Engineer: Which surface of the target does the binder cover? The target is an acyl carrier protein from Streptomycetaceae: MSTSTAEEGLVRRIAELLREVVGEDRAWLDAVGPDTRVDGELLVESHELASWNLALRHHYGDQVDLVAHVAGLDIDQIIELTVGDVAAHVTARREDGEDGATAAAAGPAGATSPTRSAGPTGSGV

The starting design is a 73-residue minibinder: LPELSNADVLAMKRAHDPILGRQRAKVEPILRRGNPNDEDRRNIRLYRRYLGKKRRFDAFAGRLAARKAARAA

Analyst: It covers a largely nonpolar patch running from the target's His47 and Ala50 through Val67 and Val70 to Ile75 and Ile79, bordered by acidic Asp39, Glu45 and Asp76. Every structure and outcome here is computed, not measured.

Engineer: What does Glu3→Ala + Asp8→Tyr do to the binder?

Analyst: Predicted affinity falls sharply. Glu3, in the opening loop, only grazes the target's Leu54, while Asp8, in helix 1, hydrogen-bonds to target Asn53 and touches Val67. Tyrosine may be too bulky there, but the variant has no reliable pose to inspect.

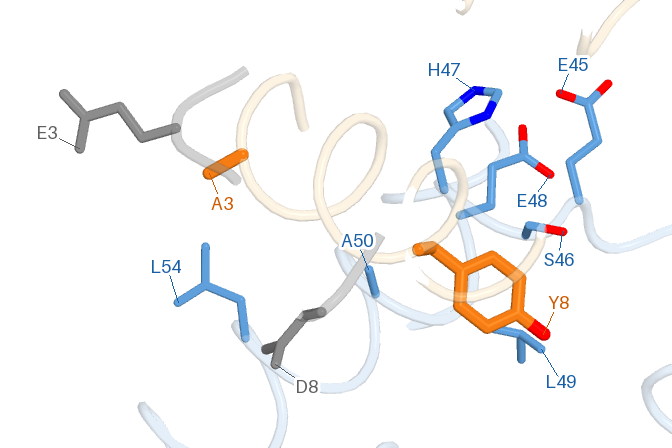
Asp8→Tyr + Glu3→Ala on the earlier pose near target His47, Ala50 and Leu54, with old side chains gray, new ones orange and target residues blue. Each close-up shows one of several predicted models, with close polar atoms joined by dashes; some don't hold up in repeat predictions, and the text doesn't count them.

Engineer: And Asn35→Gly + Arg48→Lys?

Analyst: This variant comes out ahead in the prediction and becomes the working design. Neither loop position 35 nor position 48 in helix 2 holds a steady target contact, before or after, so the contacts don't explain the gain.

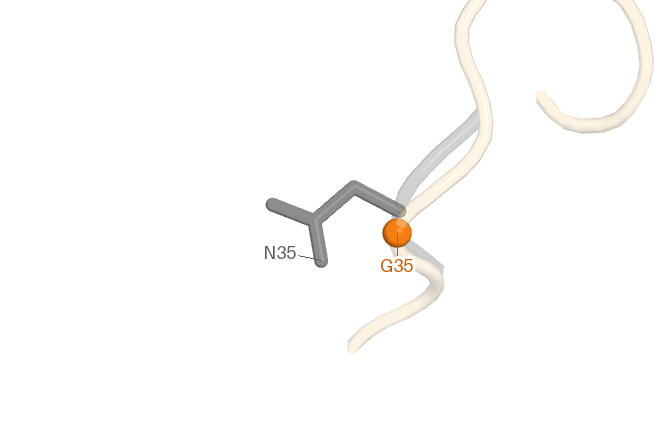
Asn35→Gly, with no target residue close enough to draw.

Engineer: How about Val9→Ala + Arg56→Trp?

Analyst: It is a much poorer predicted binder. Val9, in helix 1, rests against the target's His47, and Arg56, in helix 2, forms a salt bridge with target Glu45. Alanine has less reach and tryptophan no charge; either could explain the uncertain pose.

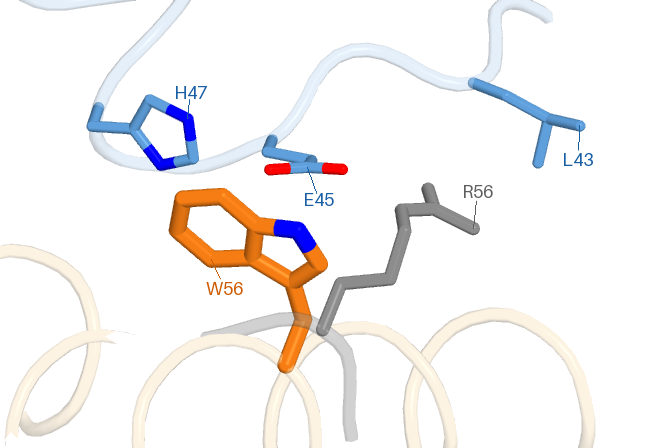
Arg56→Trp on the earlier pose, near target Leu43, Glu45 and His47.

Engineer: What about Met12→Leu + Tyr50→Met?

Analyst: Predicted affinity rises greatly, making this the working design. In helix 1, Met12 touches the target's Ser46, Leu49, Val67 and Val70, whereas leucine meets Ala50 and Val67. In helix 2, Tyr50 hydrogen-bonds to target Asp39 and touches Ile79, whereas methionine lies against Ile75, a good nonpolar match.

The binder also shifts: its Arg22 gains a salt bridge to target Asp74, and its Val9 leaves target His47. The new fit may matter more than either side chain alone.

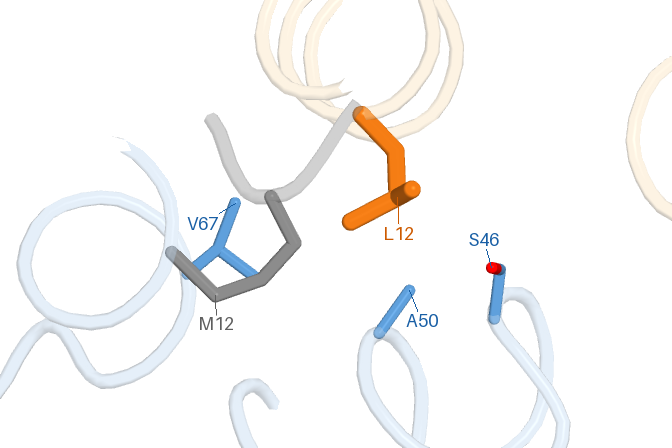
Met12→Leu, with the old binder laid onto the new pose, near target Ser46, Ala50 and Val67.

Engineer: Next, Leu4→Trp + Ala15→Ile?

Analyst: That badly underperforms in silico, with no dependable placement. Leu4, in the opening loop, sits against the target's Ala50 and Leu54, and Ala15, in helix 1, against Ala71. Both replacements are larger, so crowding is plausible.

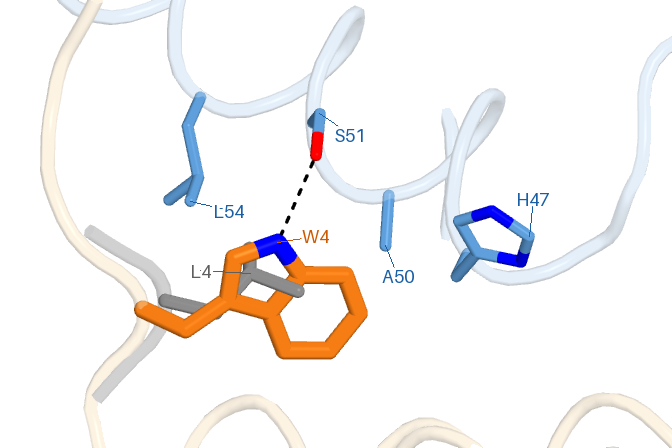
Leu4→Trp near target Ala50, Ser51 and Leu54.

Engineer: What happens with Leu12→Met + Arg14→Gln?

Analyst: It is predicted to bind far more tightly and becomes the working design. Methionine keeps leucine's contacts with the target's Ala50 and Val67 and also reaches Ser46 and Leu49, suggesting its flexible chain fills this spot better. Position 14, in helix 1, has no lasting contact either way, though its share of the gain can't be separated. Meanwhile, binder Pro18 replaces Ala15 against target Ala71.

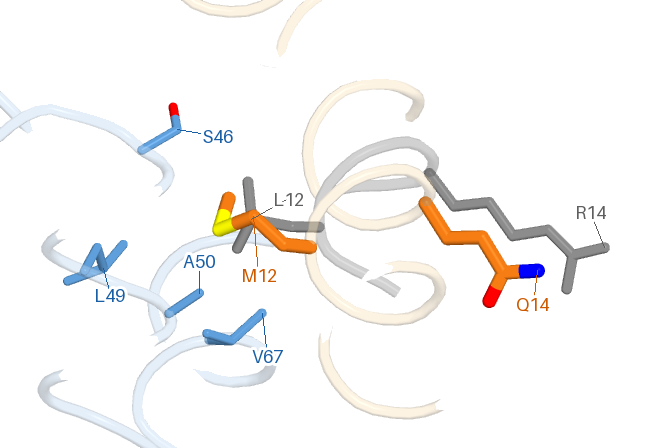
Leu12→Met + Arg14→Gln, with target Ser46, Leu49, Ala50 and Val67.

Engineer: And Leu1→His + Gln23→Val?

Analyst: The variant comes out far behind in the prediction, its pose unresolved. Leu1, at the binder's tip, touches the target's Glu20 and Val21, while Gln23, in helix 1, lies on Ile75. Histidine is more polar and valine shorter, so either could loosen that packing.

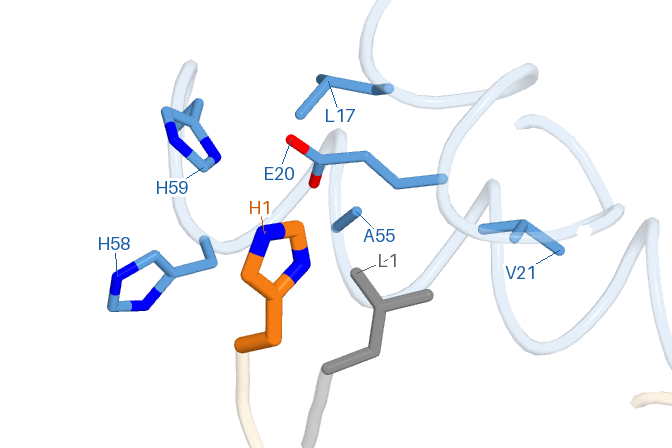
Leu1→His on the earlier pose, near target Glu20 and Val21.

Engineer: What of Pro18→Asn + Ile19→Val?

Analyst: Predicted affinity is essentially unchanged, so the working design stays. Both sit in helix 1. Asparagine only brushes the target's Ala71, which binder Ala15 now contacts. Valine loses isoleucine's reach to target Val70 but keeps Ala71, Ile75 and Ile78, apparently enough nonpolar cover.

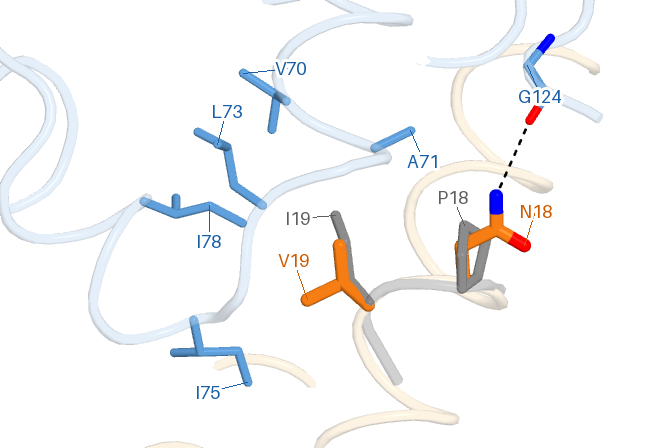
Pro18→Asn + Ile19→Val near target Val70, Ala71, Ile75 and Ile78.

Engineer: How does Ala11→Gly + Phe57→His fare?

Analyst: It is predicted to bind much more weakly, and no clear pose emerges. Ala11 hardly reaches the target's Val67, but glycine could destabilize helix 1. Phe57, in helix 2, lies against target Ser46 and His47, where a smaller, more polar ring may pack less well.

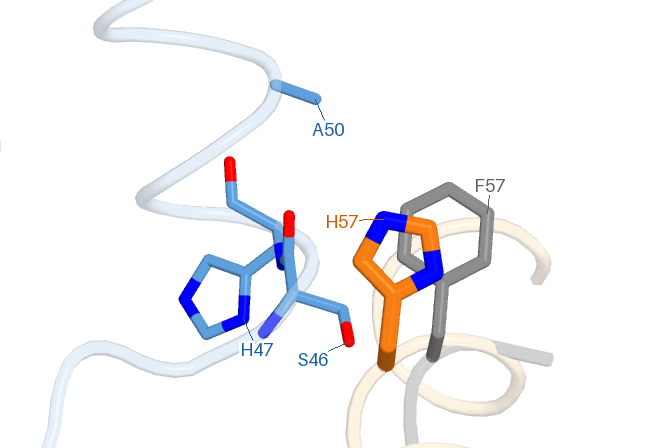
Phe57→His on the earlier pose, near target Ser46, His47 and Ala50.

Engineer: And Ile19→Met + Arg42→Tyr?

Analyst: Predicted affinity falls steeply. Ile19 nestles among the target's Val70, Ala71, Ile75 and Ile78, and Arg42, in helix 2, pairs with target Asp76. Tyrosine cannot form that salt bridge, and methionine may fit worse than a branched side chain, though no trustworthy pose shows this.

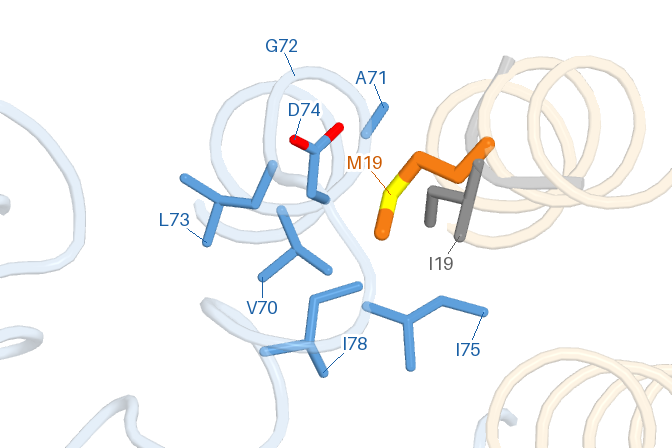
Ile19→Met on the earlier pose, near target Val70, Ala71, Ile75 and Ile78.

Engineer: What about Pro18→Lys + Gly62→Leu?

Analyst: It draws level in the prediction and isn't kept. Lysine makes only glancing contact with the target's Ala71, where binder Ala15 again steps in, and binder Lys26 gains a salt bridge to target Asp74. Position 62, in helix 2, still has no steady partner. Pro18 looks dispensable.

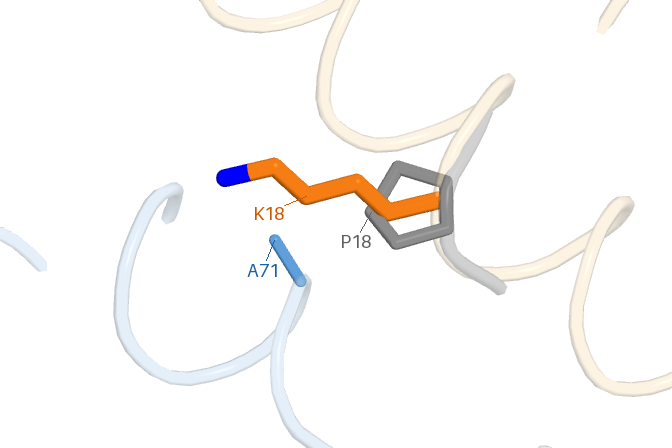
Pro18→Lys beside target Ala71.

Engineer: Then Met12→Phe + Leu46→Lys?

Analyst: This is a far poorer predicted binder, without a settled pose. A rigid ring may not fit where Met12 lies between the target's Leu49, Ala50 and Val67. Leu46, in helix 2, covers target Ile75 and Ile79, an unfavorable place for lysine's charge.

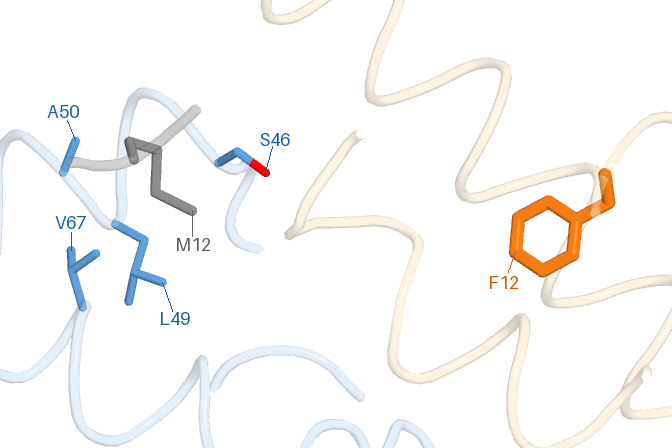
Met12→Phe on the earlier pose, near target Ser46, Leu49, Ala50 and Val67.

Engineer: And Leu1→Pro + Arg49→Tyr?

Analyst: It performs about the same in silico, leaving the working design in place. Proline keeps the target's Val21 but loses Glu20. In helix 2, Arg49's salt bridge to target Asp39 gives way to a tyrosine hydrogen bond, with the ring against Asp39 and Ile79, which may compensate. Binder Leu46 loses Ile79, while binder Lys26 pairs with target Asp74.

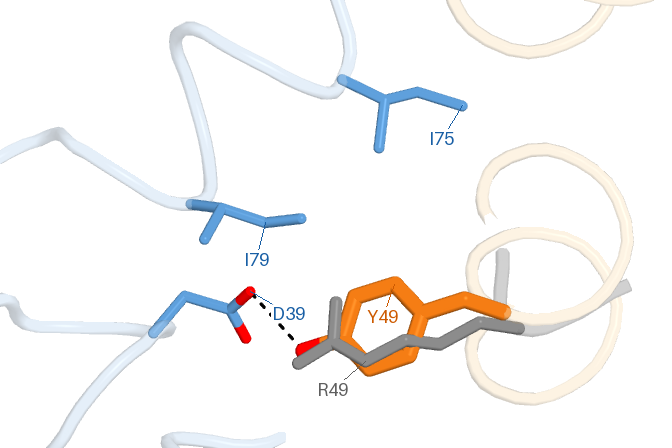
Arg49→Tyr near target Asp39, Ile75 and Ile79.

Engineer: What does Arg22→Met + Arg49→Glu give?

Analyst: It comes out well behind in the prediction, with no convincing pose. Arg22, in helix 1, hydrogen-bonds to the target backbone at Ala71 and Leu73 and pairs with Asp74; methionine can do neither. Glutamate at 49 would probably repel target Asp39, the arginine's partner.

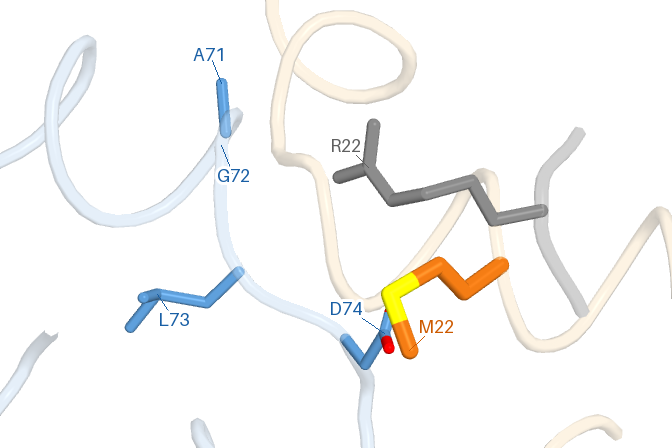
Arg22→Met on the earlier pose, near target Ala71, Leu73 and Asp74.

Engineer: How about Arg22→His + Arg42→Gly?

Analyst: Predicted affinity falls a long way, and the placement is uncertain. Histidine is shorter than arginine and mostly neutral, and glycine has no side chain, so the salt bridges to the target's Asp74 and Asp76 are probably both lost.

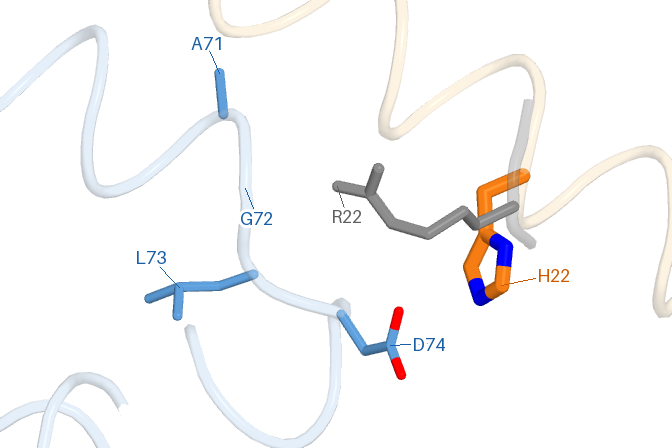
Arg22→His on the earlier pose, near target Ala71, Leu73 and Asp74.

Engineer: And Leu1→Phe + Arg49→His?

Analyst: The pair strongly underperforms in silico and yields no firm pose. Phenylalanine may be too large for leucine's place by the target's Val21. Histidine may fall short of target Asp39, which the longer arginine and tyrosine both reach.

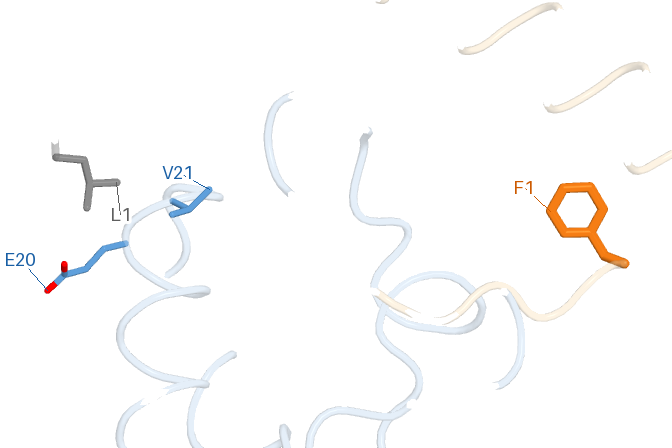
Leu1→Phe on the earlier pose, near target Glu20 and Val21.

Engineer: What about Leu4→Met + Asp8→Tyr?

Analyst: It is predicted to bind far more weakly, with its position in doubt. Methionine would reshape Leu4's contact with the target's Ala50 and Leu54, while Asp8 now only skims Leu54. Both variants carrying Tyr8 fare badly, hinting at limited room, but neither isolates it.

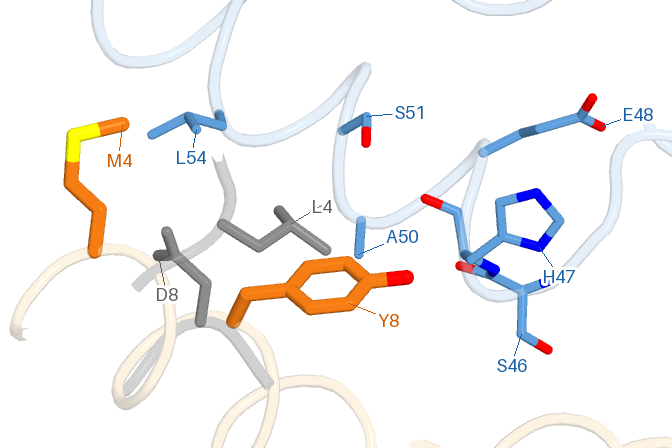
Leu4→Met + Asp8→Tyr on the earlier pose, near target His47, Ala50 and Leu54.

Engineer: And Ala15→Thr + Arg56→Leu?

Analyst: That makes a much poorer predicted binder, lacking a credible pose. Ala15 lies just off the target's Val67 and Ala71, where branched threonine may crowd or strain the helix. Leucine at 56, like tryptophan, cannot keep the salt bridge to target Glu45.

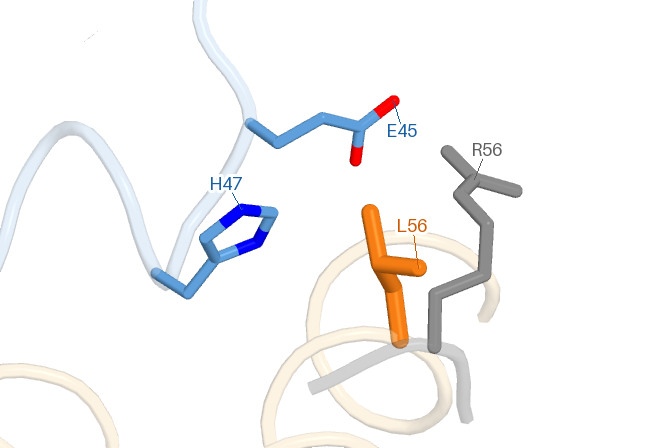
Arg56→Leu on the earlier pose, near target Glu45 and His47.

Engineer: What happens with Leu1→Gln + Lys53→Thr?

Analyst: Predicted affinity falls heavily, and the pose is undetermined. Glutamine puts a polar group by the target's Val21. Lys53, in helix 2, pairs with target Asp39 and hydrogen-bonds to the Val44 backbone, links that short, neutral threonine is unlikely to keep.

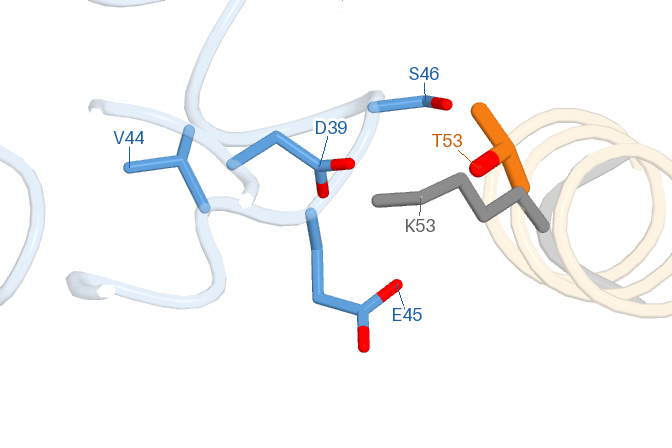
Lys53→Thr on the earlier pose, near target Asp39, Val44 and Glu45.

Engineer: Which design is best overall?

Analyst: The one carrying Arg14→Gln + Asn35→Gly + Arg48→Lys + Tyr50→Met, with Met12 restored. It is predicted to bind far more tightly than the start, through a confidently modelled interface: LPELSNADVLAMKQAHDPILGRQRAKVEPILRRGGPNDEDRRNIRLYKRMLGKKRRFDAFAGRLAARKAARAA

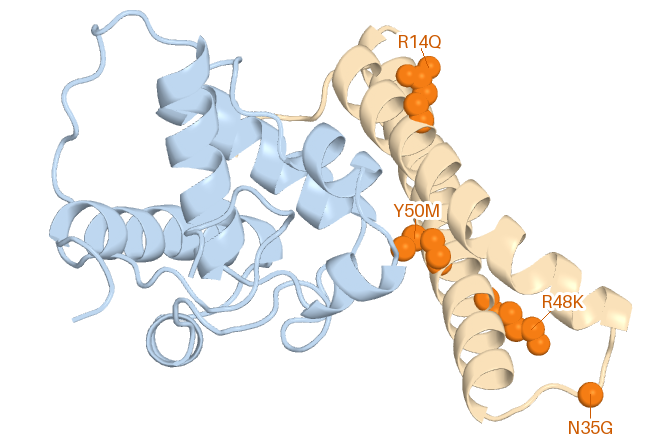
The final complex, target pale blue and binder pale orange, with side chains that differ from the start as orange spheres.

Engineer: So what does this target want from a binder?

Analyst: The predictions favor moderately sized nonpolar side chains over its central patch: Met12 against target Leu49, Ala50 and Val67, isoleucine or valine at 19 against Ala71 and Ile78, and Leu46 and Met50 against Ile75. At the edges, the binder's Phe57 and Phe60 cover target His47, Leu4 covers Leu54, and leucine or proline at 1 meets Val21.

Around the acidic rim they favor long, positive side chains: binder Arg22 for target Asp74, Arg42 for Asp76, Arg56 for Glu45, and Lys53 and Arg49 for Asp39, with tyrosine tolerated at 49. Binder positions 18 and 62 appear permissive.

They argue against extra bulk at binder positions 4, 8, 12 and 15, charge against the target's isoleucines, and removing the rim's salt bridges without a replacement contact. Since the substitutions all come in pairs, each single-position preference remains an inference.